# Editing a minibinder against a Chitinophaga cyclophilin-like domain

The target is a cyclophilin-like domain-containing protein from Chitinophaga, possibly just one domain of it, and its partner is a 72-residue minibinder.

Target sequence: MSTVTIIAGIPCKPFDRQKAESGAPVISRNALRLVDFYFFNTHDDQPLYGQLQGDYCPRRYTETGKYFTDGSDSEYDLFIMPTTTTMYCSVYLEDGRFITGNTLYETREQAESDLVDGSWVGEVKFNI

Starting binder: MKEYEEYEKTRKEFEEILEKLEKKAEKSENYEIVRRGNKILILIDDKLYVLRPIDESGETYLLYIVNKAPKR

Backbone model:
Amino acid sequence: MSTVTIIAGIPCKPFDRQKAESGAPVISRNALRLVDFYFFNTHDDQPLYGQLQGDYCPRRYTETGKYFTDGSDSEYDLFIMPTTTTMYCSVYLEDGRFITGNTLYETREQAESDLVDGSWVGEVKFNI
Amino acid sequence: MKEYEEYEKTRKEFEEILEKLEKKAEKSENYEIVRRGNKILILIDDKLYVLRPIDESGETYLLYIVNKAPKR
């Protein structure tokens, strides 16, 4: 999944139901945020209900976030916006260079519990 | 082709429509009814109905009947 679509200057990834349901922000090709959605469990080729910001018309989409069922592009097609996640590692200074520990922790407290003298907690940010 | 139909309904009309849609859903093998905040979403067969109040007074409601996008 290396395909990127630039929407309002933002590099967006193809729509993914699991990412959207996990809270990843979603944007349409015409740069409107998806503010509400629901996947119906019916047998339907457009099972996704969606509401775009500033658009009073609710819309239906395929499970892959496409407006048209034949795969044609629409201004309403949905994409996953990048999500920034922060992790933590130990950092120390050696011969004028910053050296990081090999372990990435999910919380600052976890990284702090593994510090040695002369080290501190650094932040590592990921786009996923 | 029109992507949706929008109707303004009184509270009485809304309650009557909701009752009719719930009865229609009972006769269908392919339906789902979902409440999301102040909205009620009803998918029966291949038609999506979205019902919500217009404002906080609770006296006037909007009904959307959402069609599938036309094929190209």

The target's site spans strands and loops. It offers aromatic side chains (Tyr38, Phe40, Tyr49, Tyr67, Phe68), acids (Asp36, Asp44, Asp45), and a stretch running from Tyr56 through Cys57 and Pro58 to Arg59 and Arg60.

All structures and binding outcomes here are computed, with no experiment behind them. Each variant is made from, and compared with, the best design so far, called the current lead.

## N67P

Problem: Binder Asn67, in a loop, only grazes target Arg60. Is N67P predicted to impair binding?

Solution: No, it is left intact, and the starting design remains the current lead. Proline grazes Arg60 too. Binder Lys68 loses its salt bridge to target Asp44, apparently at little cost.

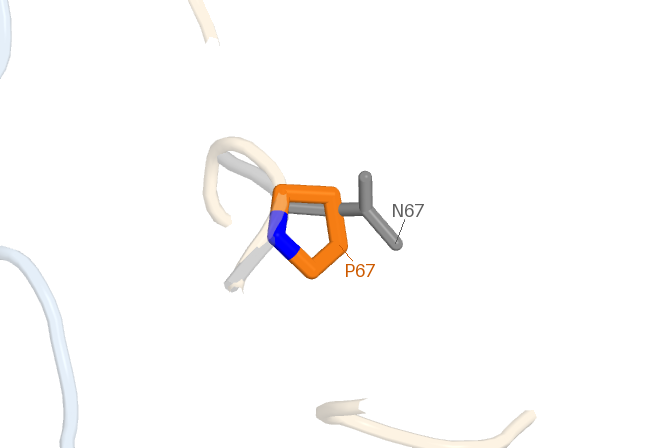
N67P, with the old side chain gray and the new one orange; target residues, blue in these close-ups, are too distant to appear. Here and below, any dashes link polar atoms that lie close in one sampled model; some don't hold up in repeat predictions, and the text doesn't count them.

## R36H

Problem: Binder Arg36, on strand 2, forms a salt bridge with target Asp36, hydrogen-bonds to the Phe37 backbone and rests against Tyr38. Does R36H give better predicted affinity than the current lead has?

Solution: Yes, and the edit is carried forward. Histidine hydrogen-bonds to Asp36 and keeps the other contacts. Among several shifts elsewhere, binder Leu41 gains target Tyr38, while binder Lys39 loses its hydrogen bond to target Tyr49. A compact ring may serve this spot with less flexibility to give up than arginine.

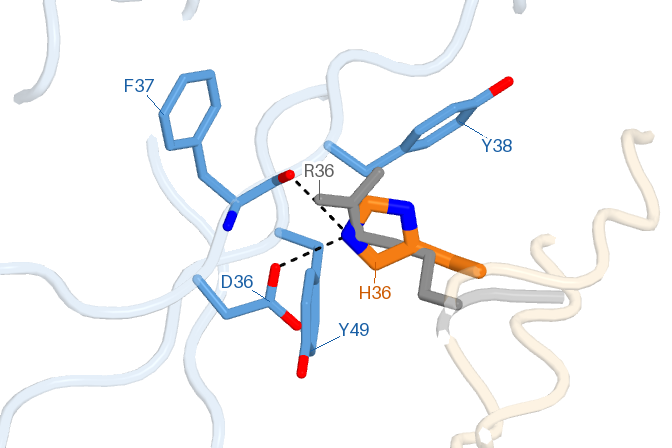
R36H with target Asp36, Phe37, Tyr38 and Tyr49.

## Y4F

Problem: Binder Tyr4, on strand 1, lies against target Cys57. After Y4F, does the modelled binder attach better than before?

Solution: No, about as before, so the edit is dropped. Phenylalanine keeps the Cys57 contact, suggesting that the hydroxyl is dispensable.

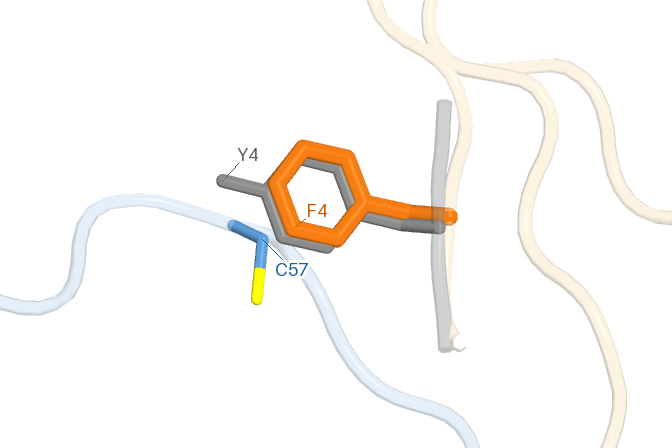
Y4F with target Cys57.

## D46N

Problem: The backbone of binder Asp46, in a loop, hydrogen-bonds to target Arg60. If the D46N variant were built, would we expect it to outbind the current lead?

Solution: Probably not; they would be even, and Asp46 stays. Asparagine keeps the same bond, which does not require a charged side chain.

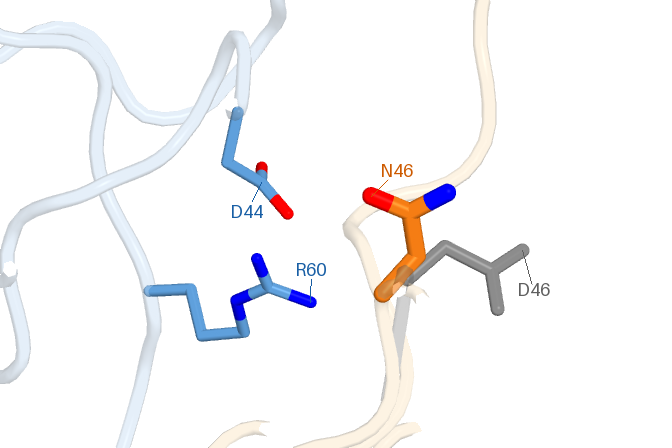
D46N with target Asp44 and Arg60.

## Y4K

Problem: Y4K puts a flexible, charged chain where binder Tyr4 meets target Cys57. Is the predicted effect on affinity enhancing, neutral or detrimental?

Solution: Strongly detrimental, and the edit is discarded. Lysine finds no stable contact, and binder Glu3 loses its bonds to target Arg59 and Tyr67. Since phenylalanine is tolerated, an aromatic ring probably helps seat this end of the binder.

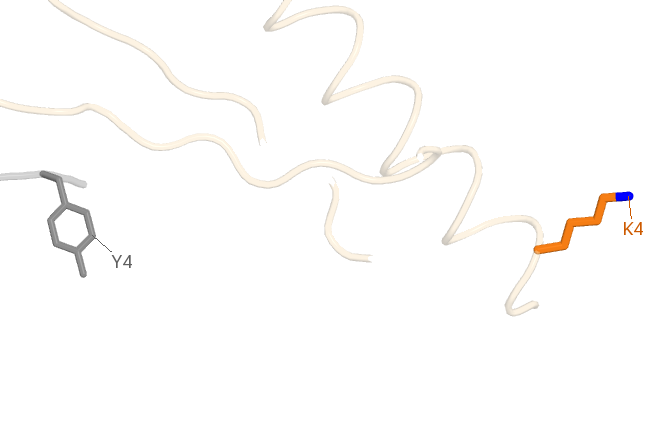
Y4K, with the old binder laid onto the new pose and no target residue near enough to draw.

## L43F

Problem: Binder Leu43, on strand 3, sits against target Phe40, Thr42 and Asp44. Does the model suggest that L43F favours binding or disfavours it?

Solution: Neither, it seems, and the current lead stands. Phenylalanine touches the same residues, so there appears to be room for a ring but no reward for it.

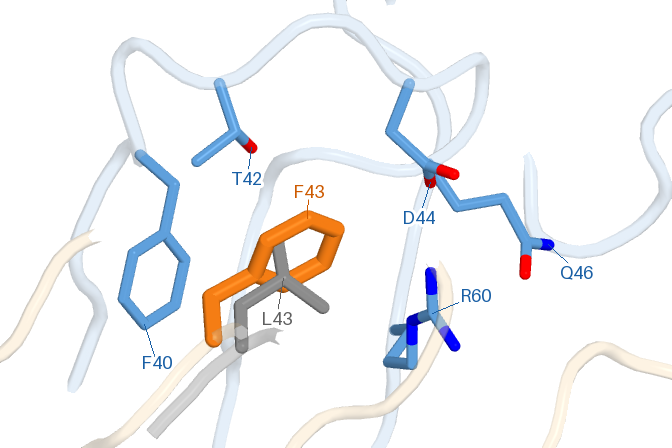
L43F with target Phe40, Thr42, Asp44, Gln46 and Arg60.

## N67Y

Problem: N67Y places a large ring where binder Asn67 brushes target Arg60. Does it impair predicted binding?

Solution: No, binding holds level, and the edit is set aside. The new tyrosine has no lasting target contact, and binder Glu3 loses its hydrogen bond to the target's Tyr67. With proline also neutral, this binder position seems to contribute little.

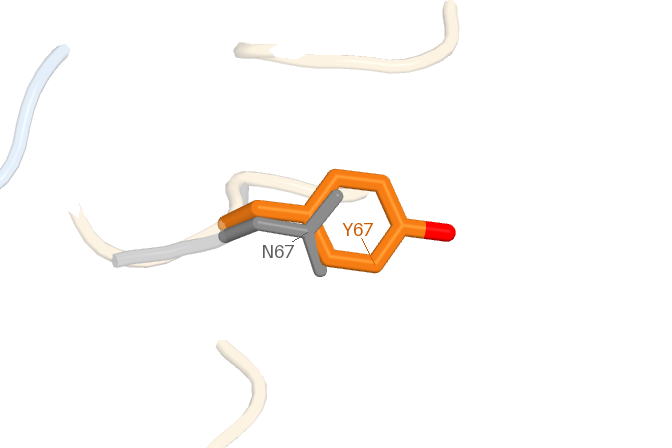
N67Y, with no target residue close enough to show.

## Y31R

Problem: Binder Tyr31, on strand 2, makes only glancing contact with target Thr42. Does Y31R raise computed affinity above the current lead's?

Solution: No, affinity is about equal, so Tyr31 stays. Arginine is just as marginal against Thr42, and its charge finds no target partner.

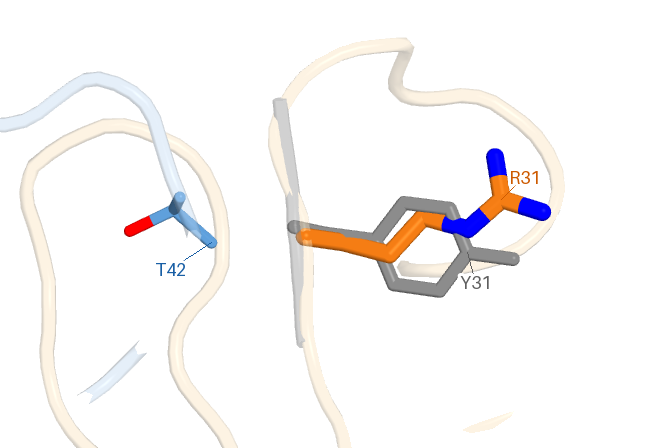
Y31R with target Thr42.

## L43V

Problem: L43V shortens the binder side chain that meets target Phe40, Thr42 and Asp44. Is the variant predicted to attach better?

Solution: No, much as before, and it is not kept. Valine no longer reaches Asp44 but retains Phe40 and Thr42, which seems sufficient to match leucine.

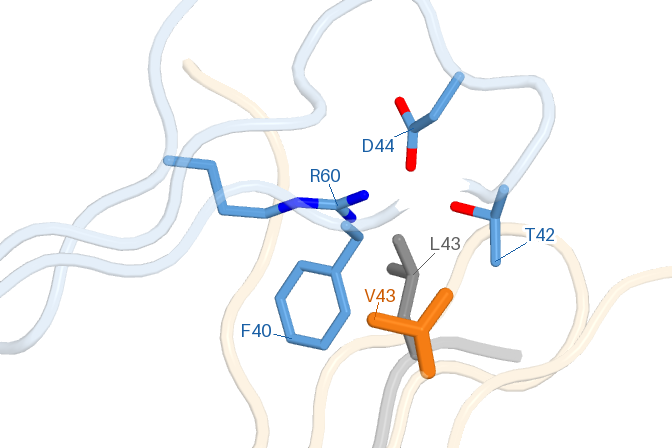
L43V with target Phe40, Thr42, Asp44 and Arg60.

## E3Y

Problem: Binder Glu3, in a loop, forms a salt bridge with target Arg59 and a hydrogen bond with target Tyr67. Would an E3Y variant be expected to beat the current lead at binding?

Solution: Probably not; they would tie, so Glu3 remains. Tyrosine hydrogen-bonds to the target's Cys57 backbone and lies along Cys57, Pro58 and Arg59. These contacts plausibly make up for the lost ones.

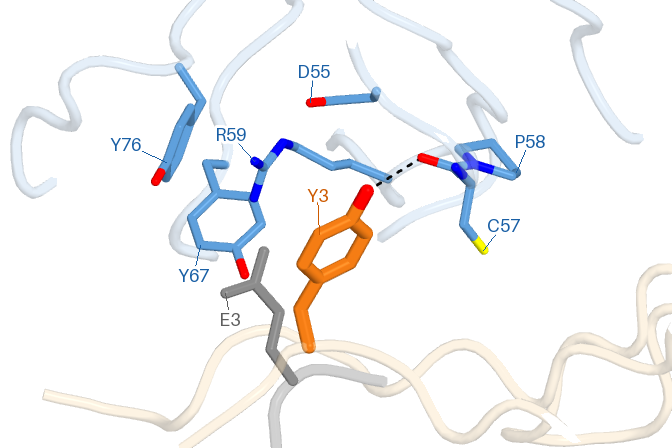
E3Y with target Asp55, Cys57, Pro58, Arg59, Tyr67 and Tyr76.

## E32A

Problem: Binder Glu32, on strand 2, hydrogen-bonds to target Tyr38 and the Asn41 backbone, and leans on Tyr38 and Phe40. Would you class E32A as enhancing, neutral or detrimental to modelled affinity?

Solution: Detrimental, so Glu32 stays. Alanine retains only the Phe40 contact. The likely cost is the loss of both glutamate's reach and its hydrogen-bonding tip.

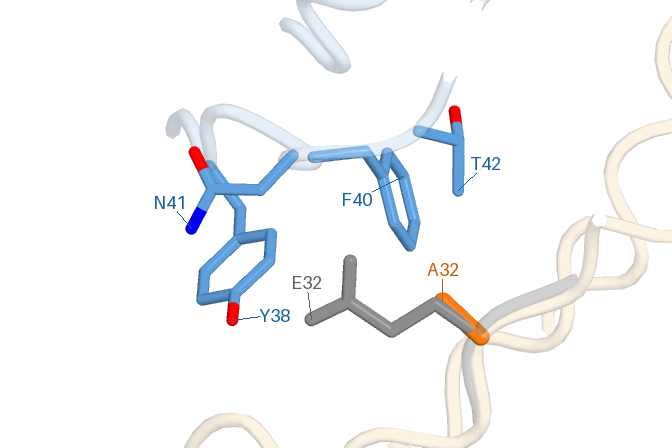
E32A with target Tyr38, Phe40, Asn41 and Thr42.

## P70F

Problem: Binder Pro70, in a loop, scarcely meets target Phe68. Is P70F predicted to favour binding or disfavour it?

Solution: It strongly disfavours it and is dropped. The variant cannot be placed reliably on the target, so contacts offer no explanation. Proline may shape the binder's tail, or phenylalanine may be too bulky here.

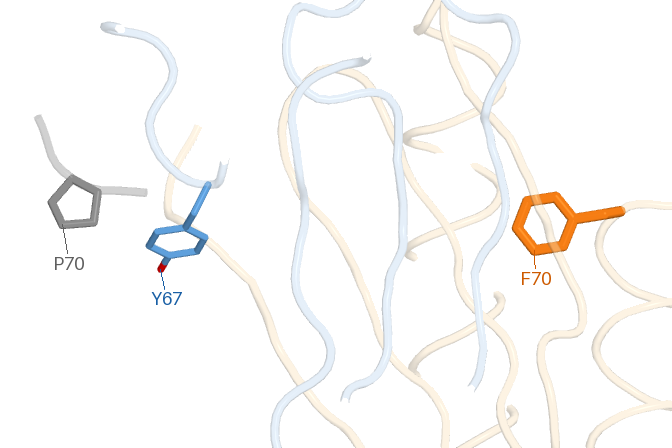
P70F laid onto the earlier design's pose, with target Tyr67.

## L41T

Problem: Binder Leu41, on strand 3, nestles against target Tyr38, Phe40 and Tyr49. Does L41T impair computed binding?

Solution: Yes, severely, and the current lead stands. No trustworthy bound arrangement emerges. A short, polar side chain is probably a poor partner for this cluster of aromatic rings.

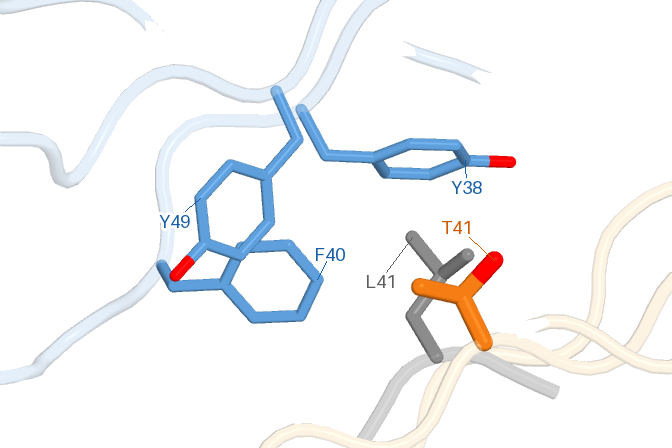
L41T with target Tyr38, Phe40 and Tyr49.

## L41V

Problem: L41V offers the same target rings a shorter, nonpolar substitute for binder Leu41. Is predicted affinity better than the current lead's?

Solution: No, it is poorer, and Leu41 stays. Valine holds Phe40 and Tyr49 but loses Tyr38. Threonine is similar in shape yet fares much worse, suggesting that both reach and hydrophobicity matter.

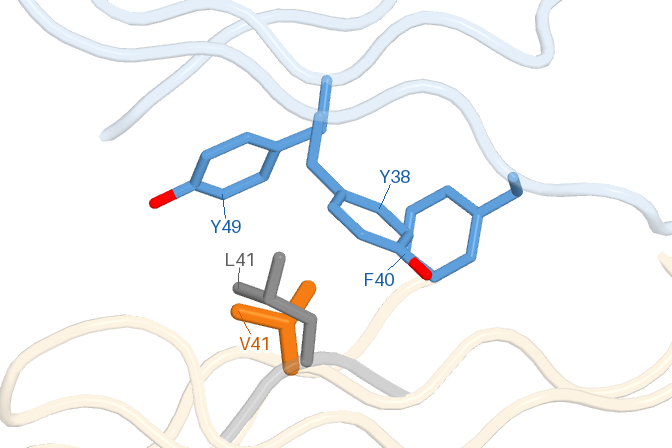
L41V with target Tyr38, Phe40 and Tyr49.

## R72I

Problem: Arg72, the binder's last residue, touches target Phe68 and Ser72 and hydrogen-bonds to the Asp73 backbone. After R72I, does the binder attach better in the model?

Solution: No, about as before, so the edit is left out. Isoleucine keeps only Phe68, implying that the polar contacts of this terminus add little.

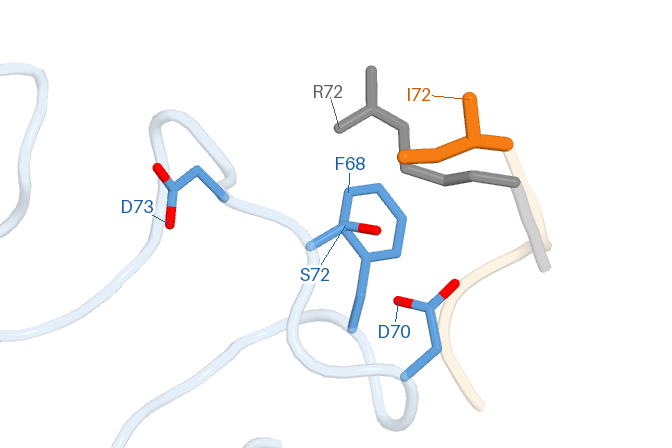
R72I with target Phe68, Asp70, Ser72 and Asp73.

## I42M

Problem: Binder Ile42, on strand 3, has no consistent contact with the target. Assuming the I42M variant were built, would its expected binding beat the current lead's?

Solution: Most likely, yes, and R36H+I42M becomes the current lead. Methionine only skims target Phe40, and binder Val66 loses target Arg59, so the contacts do not explain the gain. A change in the binder's own packing is one possibility.

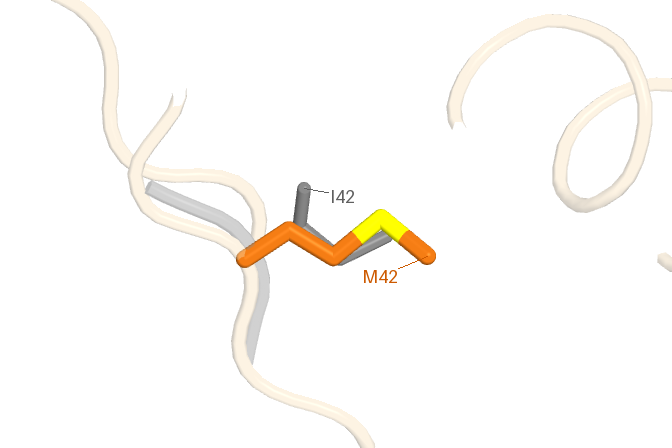
I42M, with no target residue near enough to appear.

## L43M

Problem: Binder Leu43 still rests on target Phe40, Thr42 and Asp44, now with Met42 as its neighbour. Is L43M enhancing, neutral or detrimental to predicted affinity?

Solution: Enhancing, and it joins the current lead. Methionine keeps those contacts and adds target Arg60. Binder Asp46 also gains a salt bridge to Arg60, though it comes near the like charges of target Asp44 and Asp45. A flexible, unbranched chain may settle where phenylalanine and valine do not, although those were tested without Met42.

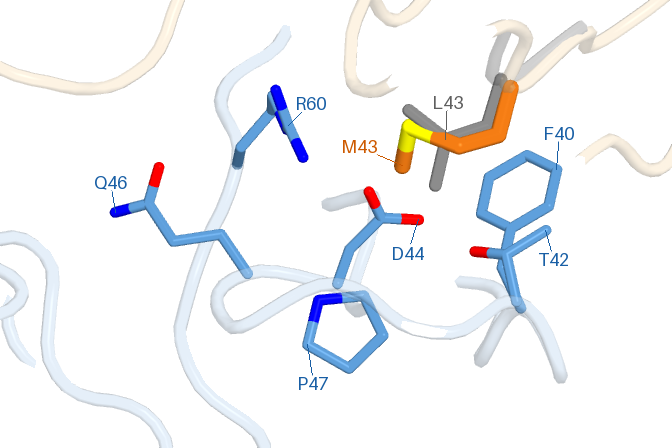
L43M with target Phe40, Thr42, Asp44, Gln46, Pro47 and Arg60.

## N30P

Problem: Binder Asn30, in a loop, touches target His43 and hydrogen-bonds to its backbone. Does N30P favour or disfavour modelled binding?

Solution: It disfavours it heavily and is not kept. Proline makes no persistent contact, and the losses spread: binder Glu3 gives up its salt bridge to target Arg59, binder Tyr4 leaves target Cys57, and binder Glu32 no longer packs against target Tyr38. Proline cannot donate a hydrogen bond and restricts the backbone, either of which could unsettle the fit.

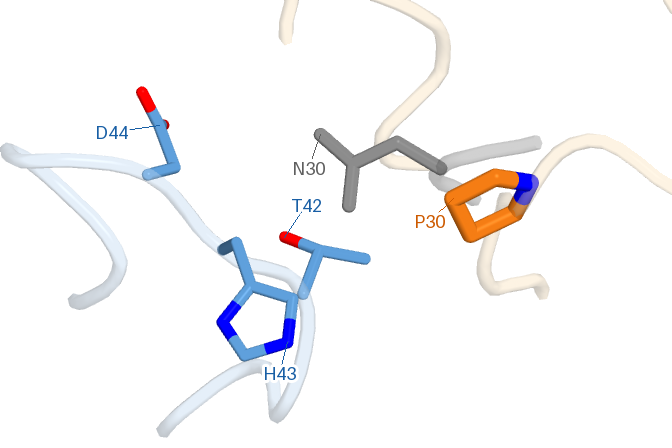
N30P with target Thr42, His43 and Asp44.

## What the target wants from a binder

The best design is R36H+I42M+L43M. Its predicted binding is far better than the starting binder's, and its interface is modelled with confidence.

Final binder: MKEYEEYEKTRKEFEEILEKLEKKAEKSENYEIVRHGNKILMMIDDKLYVLRPIDESGETYLLYIVNKAPKR

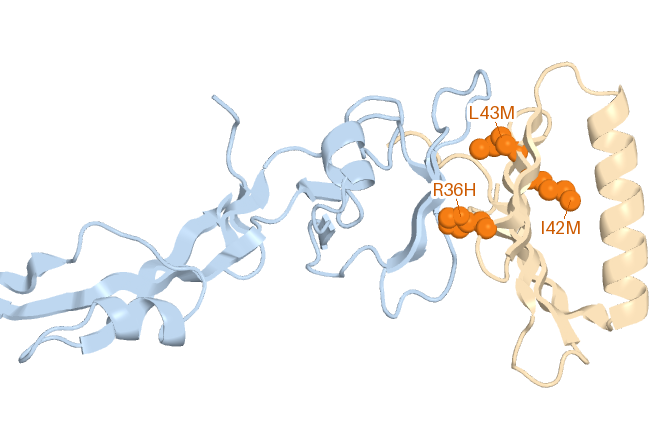
The final complex, with the target pale blue, the binder pale orange and the side chains that differ from the start as orange spheres.

The predictions favour nonpolar cover over target Tyr38, Phe40 and Tyr49. Binder position 41 needs leucine's reach and hydrophobicity. Position 43 accepts several nonpolar side chains but does best with methionine, which also meets target Arg60. Methionine is preferred at 42 as well, for unclear reasons. Binder Val34, Leu48, Val50, Tyr64 and Val66 complete the packing surface, though none is tested by an edit.

Around this patch, the predictions favour well-placed hydrogen bonds: binder His36 to target Asp36 and Phe37, binder Glu32 to target Tyr38 and Asn41, and binder Asn30 to target His43. Position 4 suits an aromatic ring against target Cys57. Binder positions 3, 31, 46, 67 and 72 tolerate the substitutions tried, without gain.

The changes to avoid, according to the models, are a shorter or polar side chain at binder position 41, alanine at 32, lysine at 4, proline at 30 and phenylalanine in place of Pro70.